Engineer: The target is a fimbrial assembly protein from an unclassified Achromobacter, possibly a single domain: MAVLACLWALPITTPAPALAAITVTGKTSSTIKAYVKPLEFIAVTNELGGWQDNLEMQQLGAWNTPYEVALRLRVTSLPNKFQVRLDAPLVLQNAKNQVFRQPVVTLAPEGGAPKPLLVGQSAEFENPAPSVEGTNSVGMYALKVAALPPEGDFRDVAGTYQGVLSMTFEPVAIKP

The starting design is a 78-residue minibinder: NNRRNRSEPYGRYHYEVPIRARQPANIRALRAPARGLSRADLEYDLVILEQMLEKADGSEEARELREFIAEIRRRLAQ

Co-folded model of the target and the binder:
Amino acid sequence: MAVLACLWALPITTPAPALAAITVTGKTSSTIKAYVKPLEFIAVTNELGGWQDNLEMQQLGAWNTPYEVALRLRVTSLPNKFQVRLDAPLVLQNAKNQVFRQPVVTLAPEGGAPKPLLVGQSAEFENPAPSVEGTNSVGMYALKVAALPPEGDFRDVAGTYQGVLSMTFEPVAIKP
Amino acid sequence: NNRRNRSEPYGRYHYEVPIRARQPANIRALRAPARGLSRADLEYDLVILEQMLEKADGSEEARELREFIAEIRRRLAQ
């Protein structure tokens, strides 16, 4: 229970008397401390500050080789640590309900090792520390998606396959 | 559409993007157009391809993955 006597924590009848008549709920009245929850913020854009309307995968080589697409993401975060997960399995499906196999989604800090993104389990990342403590941090990341084409005769599996890549980014709160 | 990609009041950001792949009717597959691939890009691709190979069950699928992995390794060894 918050202290009722603290004016900004205890919205009592008198906001004006500054804090002279603060009601305290039965605890150490010798110290009044205000607990301010740290601001948390996260935003994800493409490298230039906008967003990507769609991703088009390209086949890496000959028939039956994987398809791939990459995107640079700009992550702004406060605090500078954050976590990422897939919201759902990635499914690339054509009009006949045939699907690409073994989709893999990874995120890598620039210059760093990629981490797979999973459903139900978050991967942690850390932006460079901001120049001013307590302000937003910014980092650049490579997002890659790869998947195998469906098995079968190429004439039977031709066509456009579509899906939605859906991810959740969250700052990792720093607790005292 | 801002609804898909925006900050939430409680420090969450939902990132959602449509994704497509076009499987051609002809057997001639082309390599993806080069994005000036750095050594780091090739090393990253190798990680992905090896994960796919671990899960591969079909013999032709595994053979094509091994050939592509070998090509990436040759480029890295230059």
């Amino acid at each position: 229970m918050a202290v009722l006597a603290c004016l900004w924590a205890l919205p009592i009848t008198t906001p004006a008397p500054a804090l002279a008549a603060i009601t305290v709920t039965g605890k150490t009245s010798s110290t009044i401390k205000a607990y301010v929850k740290p601001l948390e913020f996260i935003a994800v854009t493409n490298e230039l500050g906008g967003w990507q309307d769609n991703l088009e995968m390209q086949q890496l080589g000959a028939w039956n080789t994987p398809y791939e697409v990459a995107l640079r993401l700009r992550v702004t975060s406060l605090p500078n640590k954050f976590q990422v997960r897939l919201d759902a399995p990635l499914v690339l499906q054509n009009a006949k309900n045939q699907v690409f196999r073994q989709p893999v989604v990874t995120l890598a800090p620039e210059g760093g090792a990629p981490k797979p993104l999973l459903v139900g389990q978050s991967a942690e990342f850390e932006n460079p520390a901001p120049s001013v403590e307590g302000t937003n941090s910014v980092g650049m990341y490579a997002l890659k998606v790869a998947a195998l084409p469906p098995e079968g005769d190429f004439r039977d599996v031709a066509g456009t396959y579509q899906g939605v890549l859906s991810m959740t980014f969250e700052p990792v709160a720093i607790k005292p | 559409n801002n609804r898909r990609n925006r900050s939430e009041p409680y420090g969450r950001y939902h990132y959602e993007v449509p994704i497509r792949a076009r499987q051609p009717a002809n057997i001639r597959a082309l390599r993806a157009p080069a994005r000036g691939l750095s050594r780091a890009d090739l090393e990253y691709d190798l990680v992905i391809l090896e994960q796919m190979l671990e899960k591969a069950d079909g013999s032709e699928e595994a053979r094509e993955l091994r050939e592509f992995i070998a090509e990436i390794r040759r480029r890295l060894a230059q």

How does it sit?

Analyst: The binder's second strand pairs with the target's backbone, mainly from Tyr161 to Phe169, laying binder Tyr13, Tyr15, Val17, Ile19 and Ala21 against largely hydrophobic residues. Its helices add contacts, including Ile27 against target Phe154. All structures and outcomes here are computed, not measured.

Engineer: What does Val17→Phe + Pro18→Tyr + Glu61→Trp do to the binder?

Analyst: It ranks worse, so the start remains the reference, the best design so far. Phe17 reaches additional hydrophobic target residues, including Leu71 and Leu73, and Tyr18 adds a backbone bond to target Asp53. But the pose shifts, and Trp61 gives up a salt bridge with target Arg101. No single cause stands out.

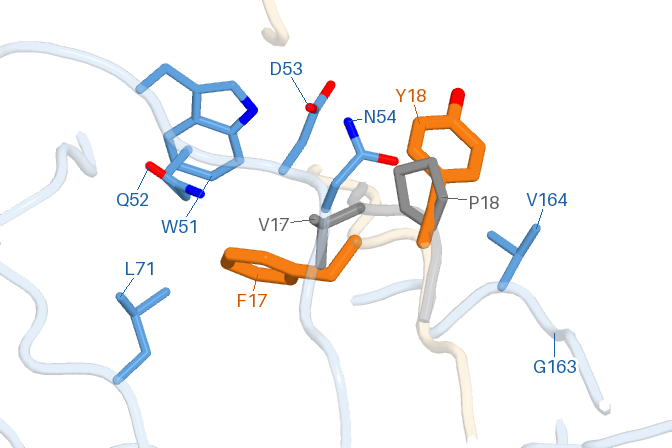
Val17→Phe and Pro18→Tyr near target Trp51, Asp53 and Leu71, with old side chains gray, new ones orange and target residues blue. Here and below, any dashes link polar atoms that lie close in one sampled model; the text goes by what most predictions agree on, which may be fewer bonds.

Engineer: And Tyr13→Phe + Pro18→Asp + Met52→Gln?

Analyst: The predicted effect is positive, and this becomes the reference. Phe13 loses a hydrogen bond to target Val44 but keeps its packing. Asp18 has the backbone NH that proline lacks and bonds to target Asp53, though Tyr18 did that too. Gln52 leaves target Ala146 to Leu148 as the pose shifts. The credit can't be divided.

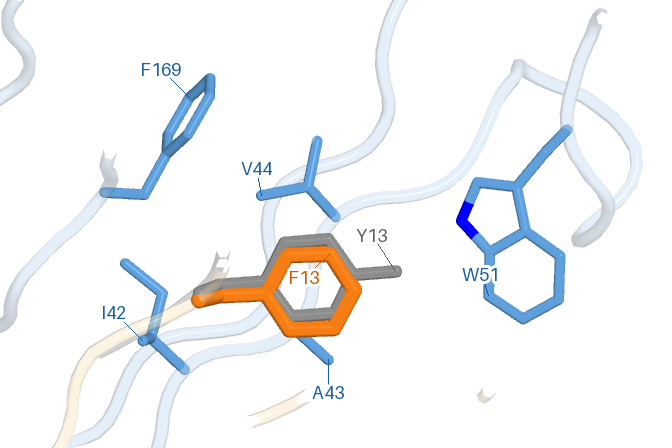
Tyr13→Phe beside target Ile42, Val44 and Phe169.

Engineer: What about Ala21→Pro + Pro33→Gln + Phe68→Met?

Analyst: That is computed to be unfavorable. Proline cannot donate a backbone hydrogen bond, and Pro21 loses the pairing with target Tyr161 along with the packing on Met57, a plausible cause. Met68 also lets go of target Ala62, while position 33 has no lasting contact either way.

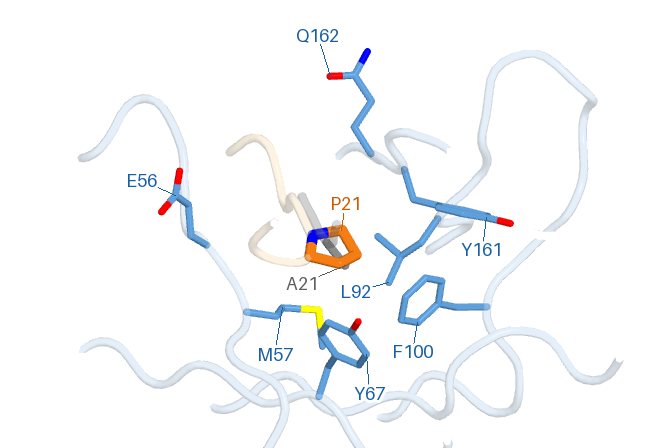
Ala21→Pro among target Met57, Tyr67, Phe100 and Tyr161.

Engineer: Suppose tyrosine returns, with Phe13→Tyr + Arg31→Ala + Ala34→Asp?

Analyst: It ranks about the same, and the reference stays. Tyr13 hydrogen-bonds to target Val44 and Trp51, and the other two positions are away from the interface. The ring seems to matter more than its hydroxyl.

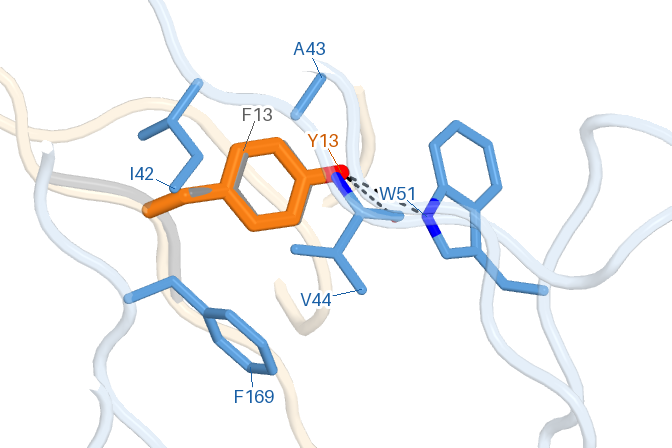
Phe13→Tyr beside target Val44, Trp51 and Phe169.

Engineer: How does Arg20→Val + Gln23→Arg + Ile48→Tyr fare?

Analyst: It ranks better, and all three carry forward. Val20 keeps its backbone pairing and rests on target Glu56 and Gln162. The longer Arg23 lies against target Trp63, Tyr67 and Phe100 and bonds to the backbone of Trp63 and Pro150; arginine suits aromatic surroundings with free carbonyls. Tyr48 engages target Trp63 and the backbone of Gly152 and Phe154, where isoleucine had no steady partner. Any of them could contribute.

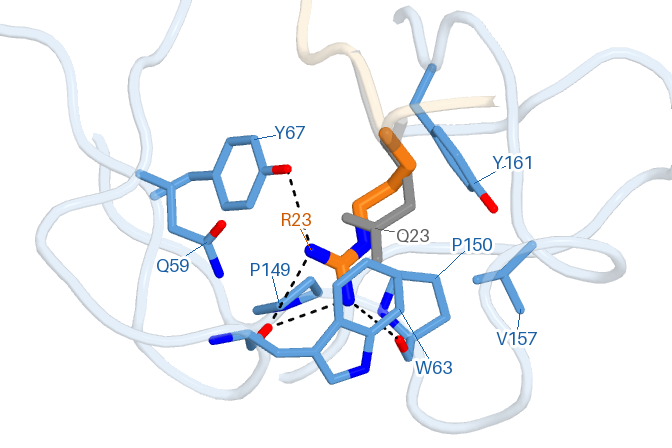
Gln23→Arg among target Trp63, Tyr67, Pro150 and Tyr161.

Engineer: What happens with Arg22→Ser + Tyr48→His?

Analyst: The predicted effect is negative. Ser22 drops the salt bridge with target Glu56 and the hydrogen bond to Thr160. His48 trades all of tyrosine's contacts for a bond to target Asn64. This step can't separate the two losses.

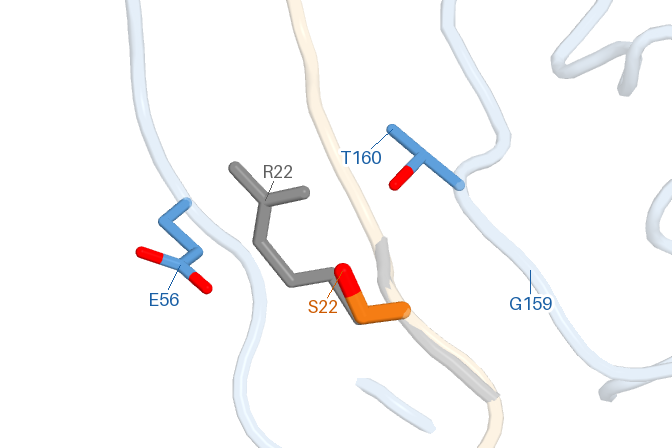
Arg22→Ser near target Glu56 and Thr160.

Engineer: And Arg22→Lys + Gln52→Met + Ala62→Lys?

Analyst: This ranks worse. Lys22 preserves the salt bridge, though not the bond to target Thr160, and binder Lys62 has no stable contact. Met52 loses glutamine's packing on target Phe154 and hydrogen bond to Arg155, so the cost may lie there.

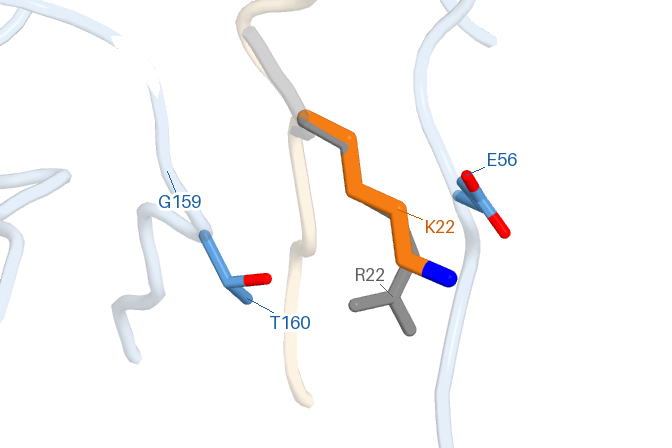
Arg22→Lys near target Glu56 and Thr160.

Engineer: What comes of Ile19→Leu + Ile27→Val + Glu60→Gln?

Analyst: It ranks far worse. Leu19 stays in the pocket lined by target Leu55, Leu90 and Val145 but no longer touches Leu92, and binder Val20 and Ala21 lose packing too. Val27 still meets target Phe154, and Gln60 is off the interface. Leucine's different branching may unsettle the strand, though the contact changes look modest for such a drop.

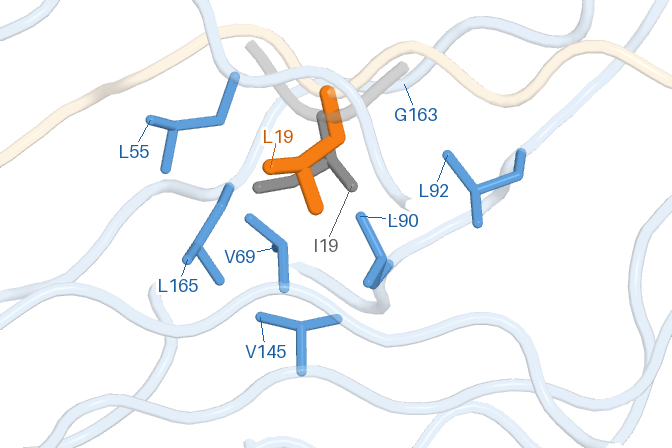
Ile19→Leu among target Leu55, Leu90, Leu92 and Val145.

Engineer: How about Leu37→Trp + Lys55→Ile?

Analyst: That is computed to be strongly unfavorable. Trp37 sits on target Gly61 as leucine did, and Lys55 only grazed target Asp153 and Arg155, so the direct contacts explain little. Binder Arg23, Leu30 and Asp41 each lose a contact, suggesting a wider disturbance.

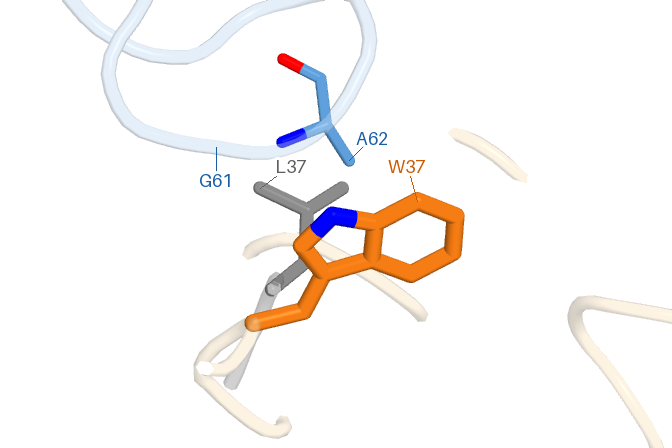
Leu37→Trp near target Gly61 and Ala62, with the old binder laid onto the new pose.

Engineer: What does Asp45→Asn + Ser59→Pro give?

Analyst: A design that ranks better and takes over as the reference. Asn45 touches target Ala62 and bonds to the Trp63 backbone just as aspartate did, and Pro59 makes no steady contact. The contacts don't explain the gain.

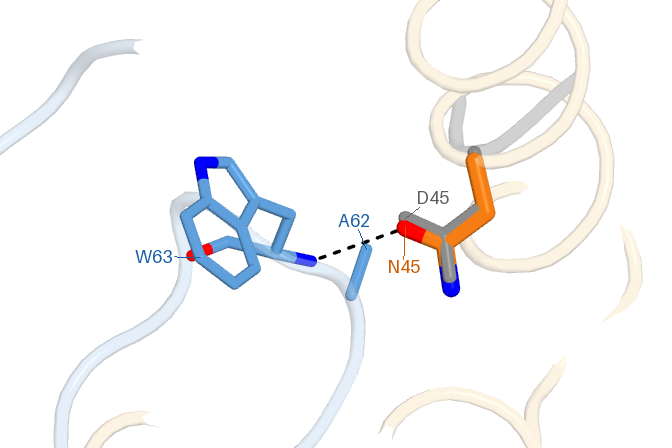
Asp45→Asn beside target Ala62 and Trp63.

Engineer: And Arg22→Val + Ile27→Val?

Analyst: The predicted effect is positive, so both are kept. Val22 retains only its backbone bond to target Tyr67, and Val27 just brushes target Phe154. Contacts alone don't account for this, although valine's preference for strands may help at position 22. The Glu56 salt bridge is evidently dispensable, which points suspicion for the earlier setbacks toward His48 and Met52.

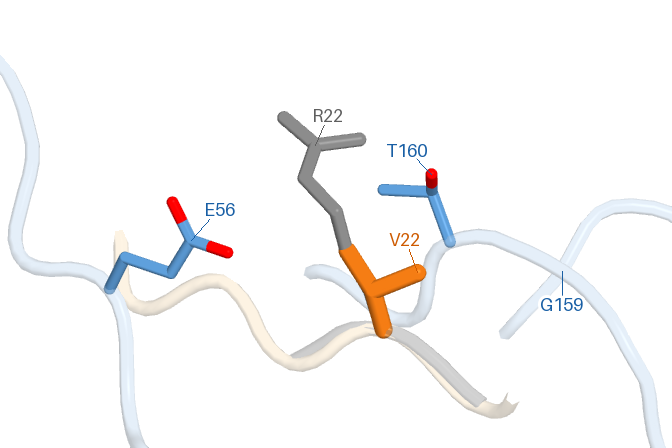
Arg22→Val near target Glu56 and Thr160.

Engineer: What about Ile19→Leu + Ala25→Thr + Leu49→Ala?

Analyst: It ranks worse. Thr25 settles against target Ala158, and position 49 stays clear of the target. Leu19 again misses target Leu92, and binder Val20 and Ala21 again lose packing on target Gln162 and Met57. The same pattern with different companions implicates leucine, without isolating it.

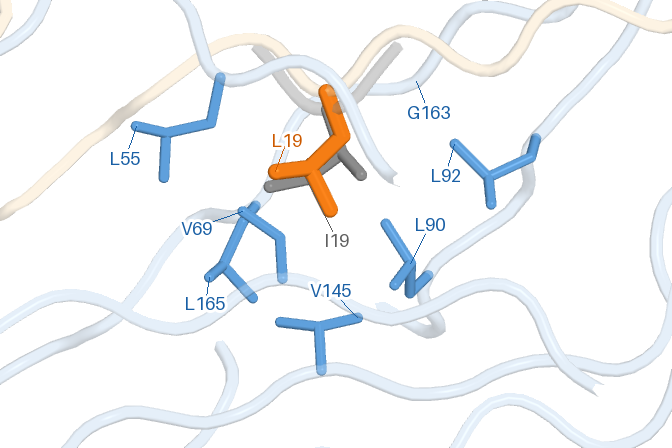
Ile19→Leu among target Leu55, Leu90, Leu92 and Leu165.

Engineer: How does Glu16→Asp + Glu61→His do?

Analyst: The predicted effect is strongly negative. Asp16 gains a hydrogen bond to target Ser166 but puts its charge near target Asp87. His61 contacts target Asp153, Phe154 and Arg155, yet forfeits the salt bridge with Arg155. Repulsion and the lost charge pair could both outweigh the new contacts.

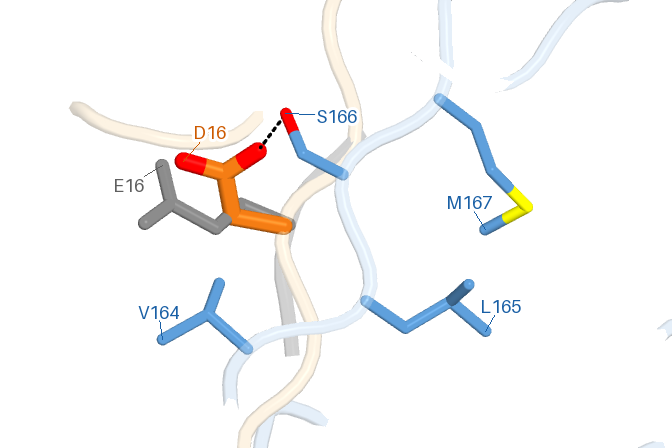
Glu16→Asp beside target Val164 and Ser166.

Engineer: And Ala21→Tyr + Asp41→Leu?

Analyst: That ranks far worse. Tyr21 keeps its backbone pairing but loses target Phe100, while binder Ile19, Val22 and Arg23 each shed a contact, as though the ring were too bulky. Leu41 meanwhile gives up target Gly61 and the hydrogen bond to the Ala62 backbone, touching Pro66 instead.

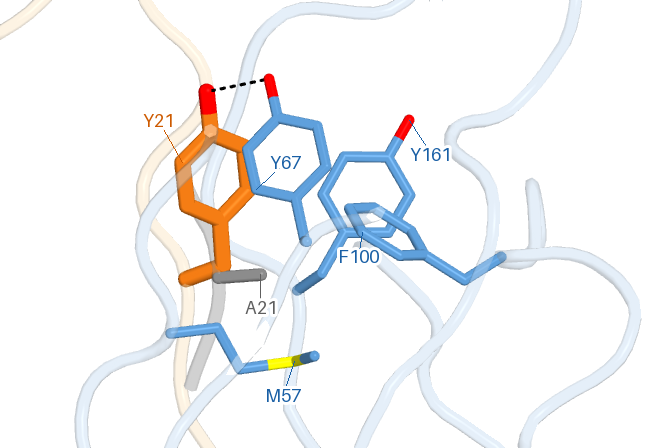
Ala21→Tyr among target Met57, Tyr67, Phe100 and Tyr161.

Engineer: What does Arg4→Gly + Leu30→His do?

Analyst: It is computed to be strongly unfavorable. Gly4 loses the hydrogen bond to the backbone of target Asp53, and binder Phe13 and Tyr15 come off target Trp51. The more polar His30 keeps target Trp63 but loses Phe154. Either site could be responsible.

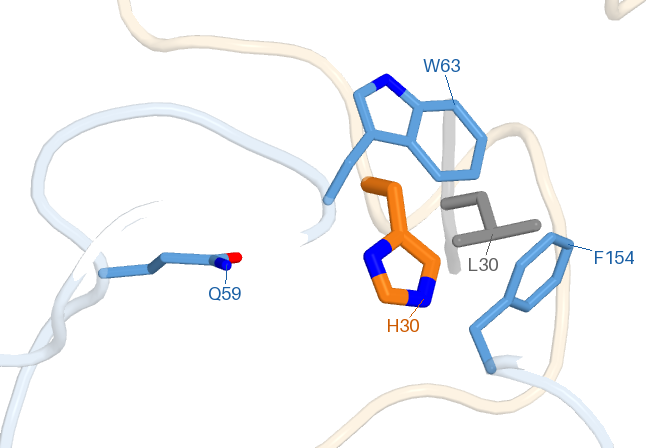
Leu30→His near target Trp63 and Phe154.

Engineer: Which design comes out best overall?

Analyst: The reference reached with Arg22→Val + Ile27→Val. It also carries Tyr13→Phe + Pro18→Asp + Met52→Gln, Arg20→Val + Gln23→Arg + Ile48→Tyr, and Asp45→Asn + Ser59→Pro. It ranks far better than the start, with a confidently predicted interface, though real binding is unknown.

Its sequence is: NNRRNRSEPYGRFHYEVDIVAVRPANVRALRAPARGLSRADLEYNLVYLEQQLEKADGPEEARELREFIAEIRRRLAQ

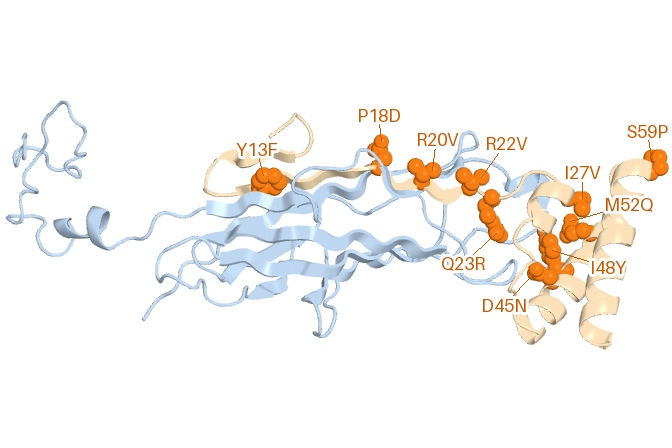
The whole final complex, target pale blue and binder pale orange, with side chains that differ from the start as orange spheres.

Engineer: So what does this target want from a binder?

Analyst: The predictions favor a strand with unbroken backbone pairing and well-fitted hydrophobic side chains: aromatics at binder positions 13 and 15, valine at 17, isoleucine at 19 reaching target Leu92, and a small alanine at 21. Valine serves at 20 and 22, with no salt bridge needed.

Around target Trp63 and Phe154, they favor binder Arg23, Leu30 and Tyr48. Polar support comes from binder Asp41 and Asn45 on the target's Ala62 and Trp63 backbone, Gln52 and Glu61 on target Arg155, and Arg4 on target Asp53.

Since the substitutions come in groups, the warnings are inferences: avoid proline or a large ring at 21, leucine at 19, aspartate at 16 near the target's Asp87, and histidine in place of Leu30, Tyr48 or Glu61.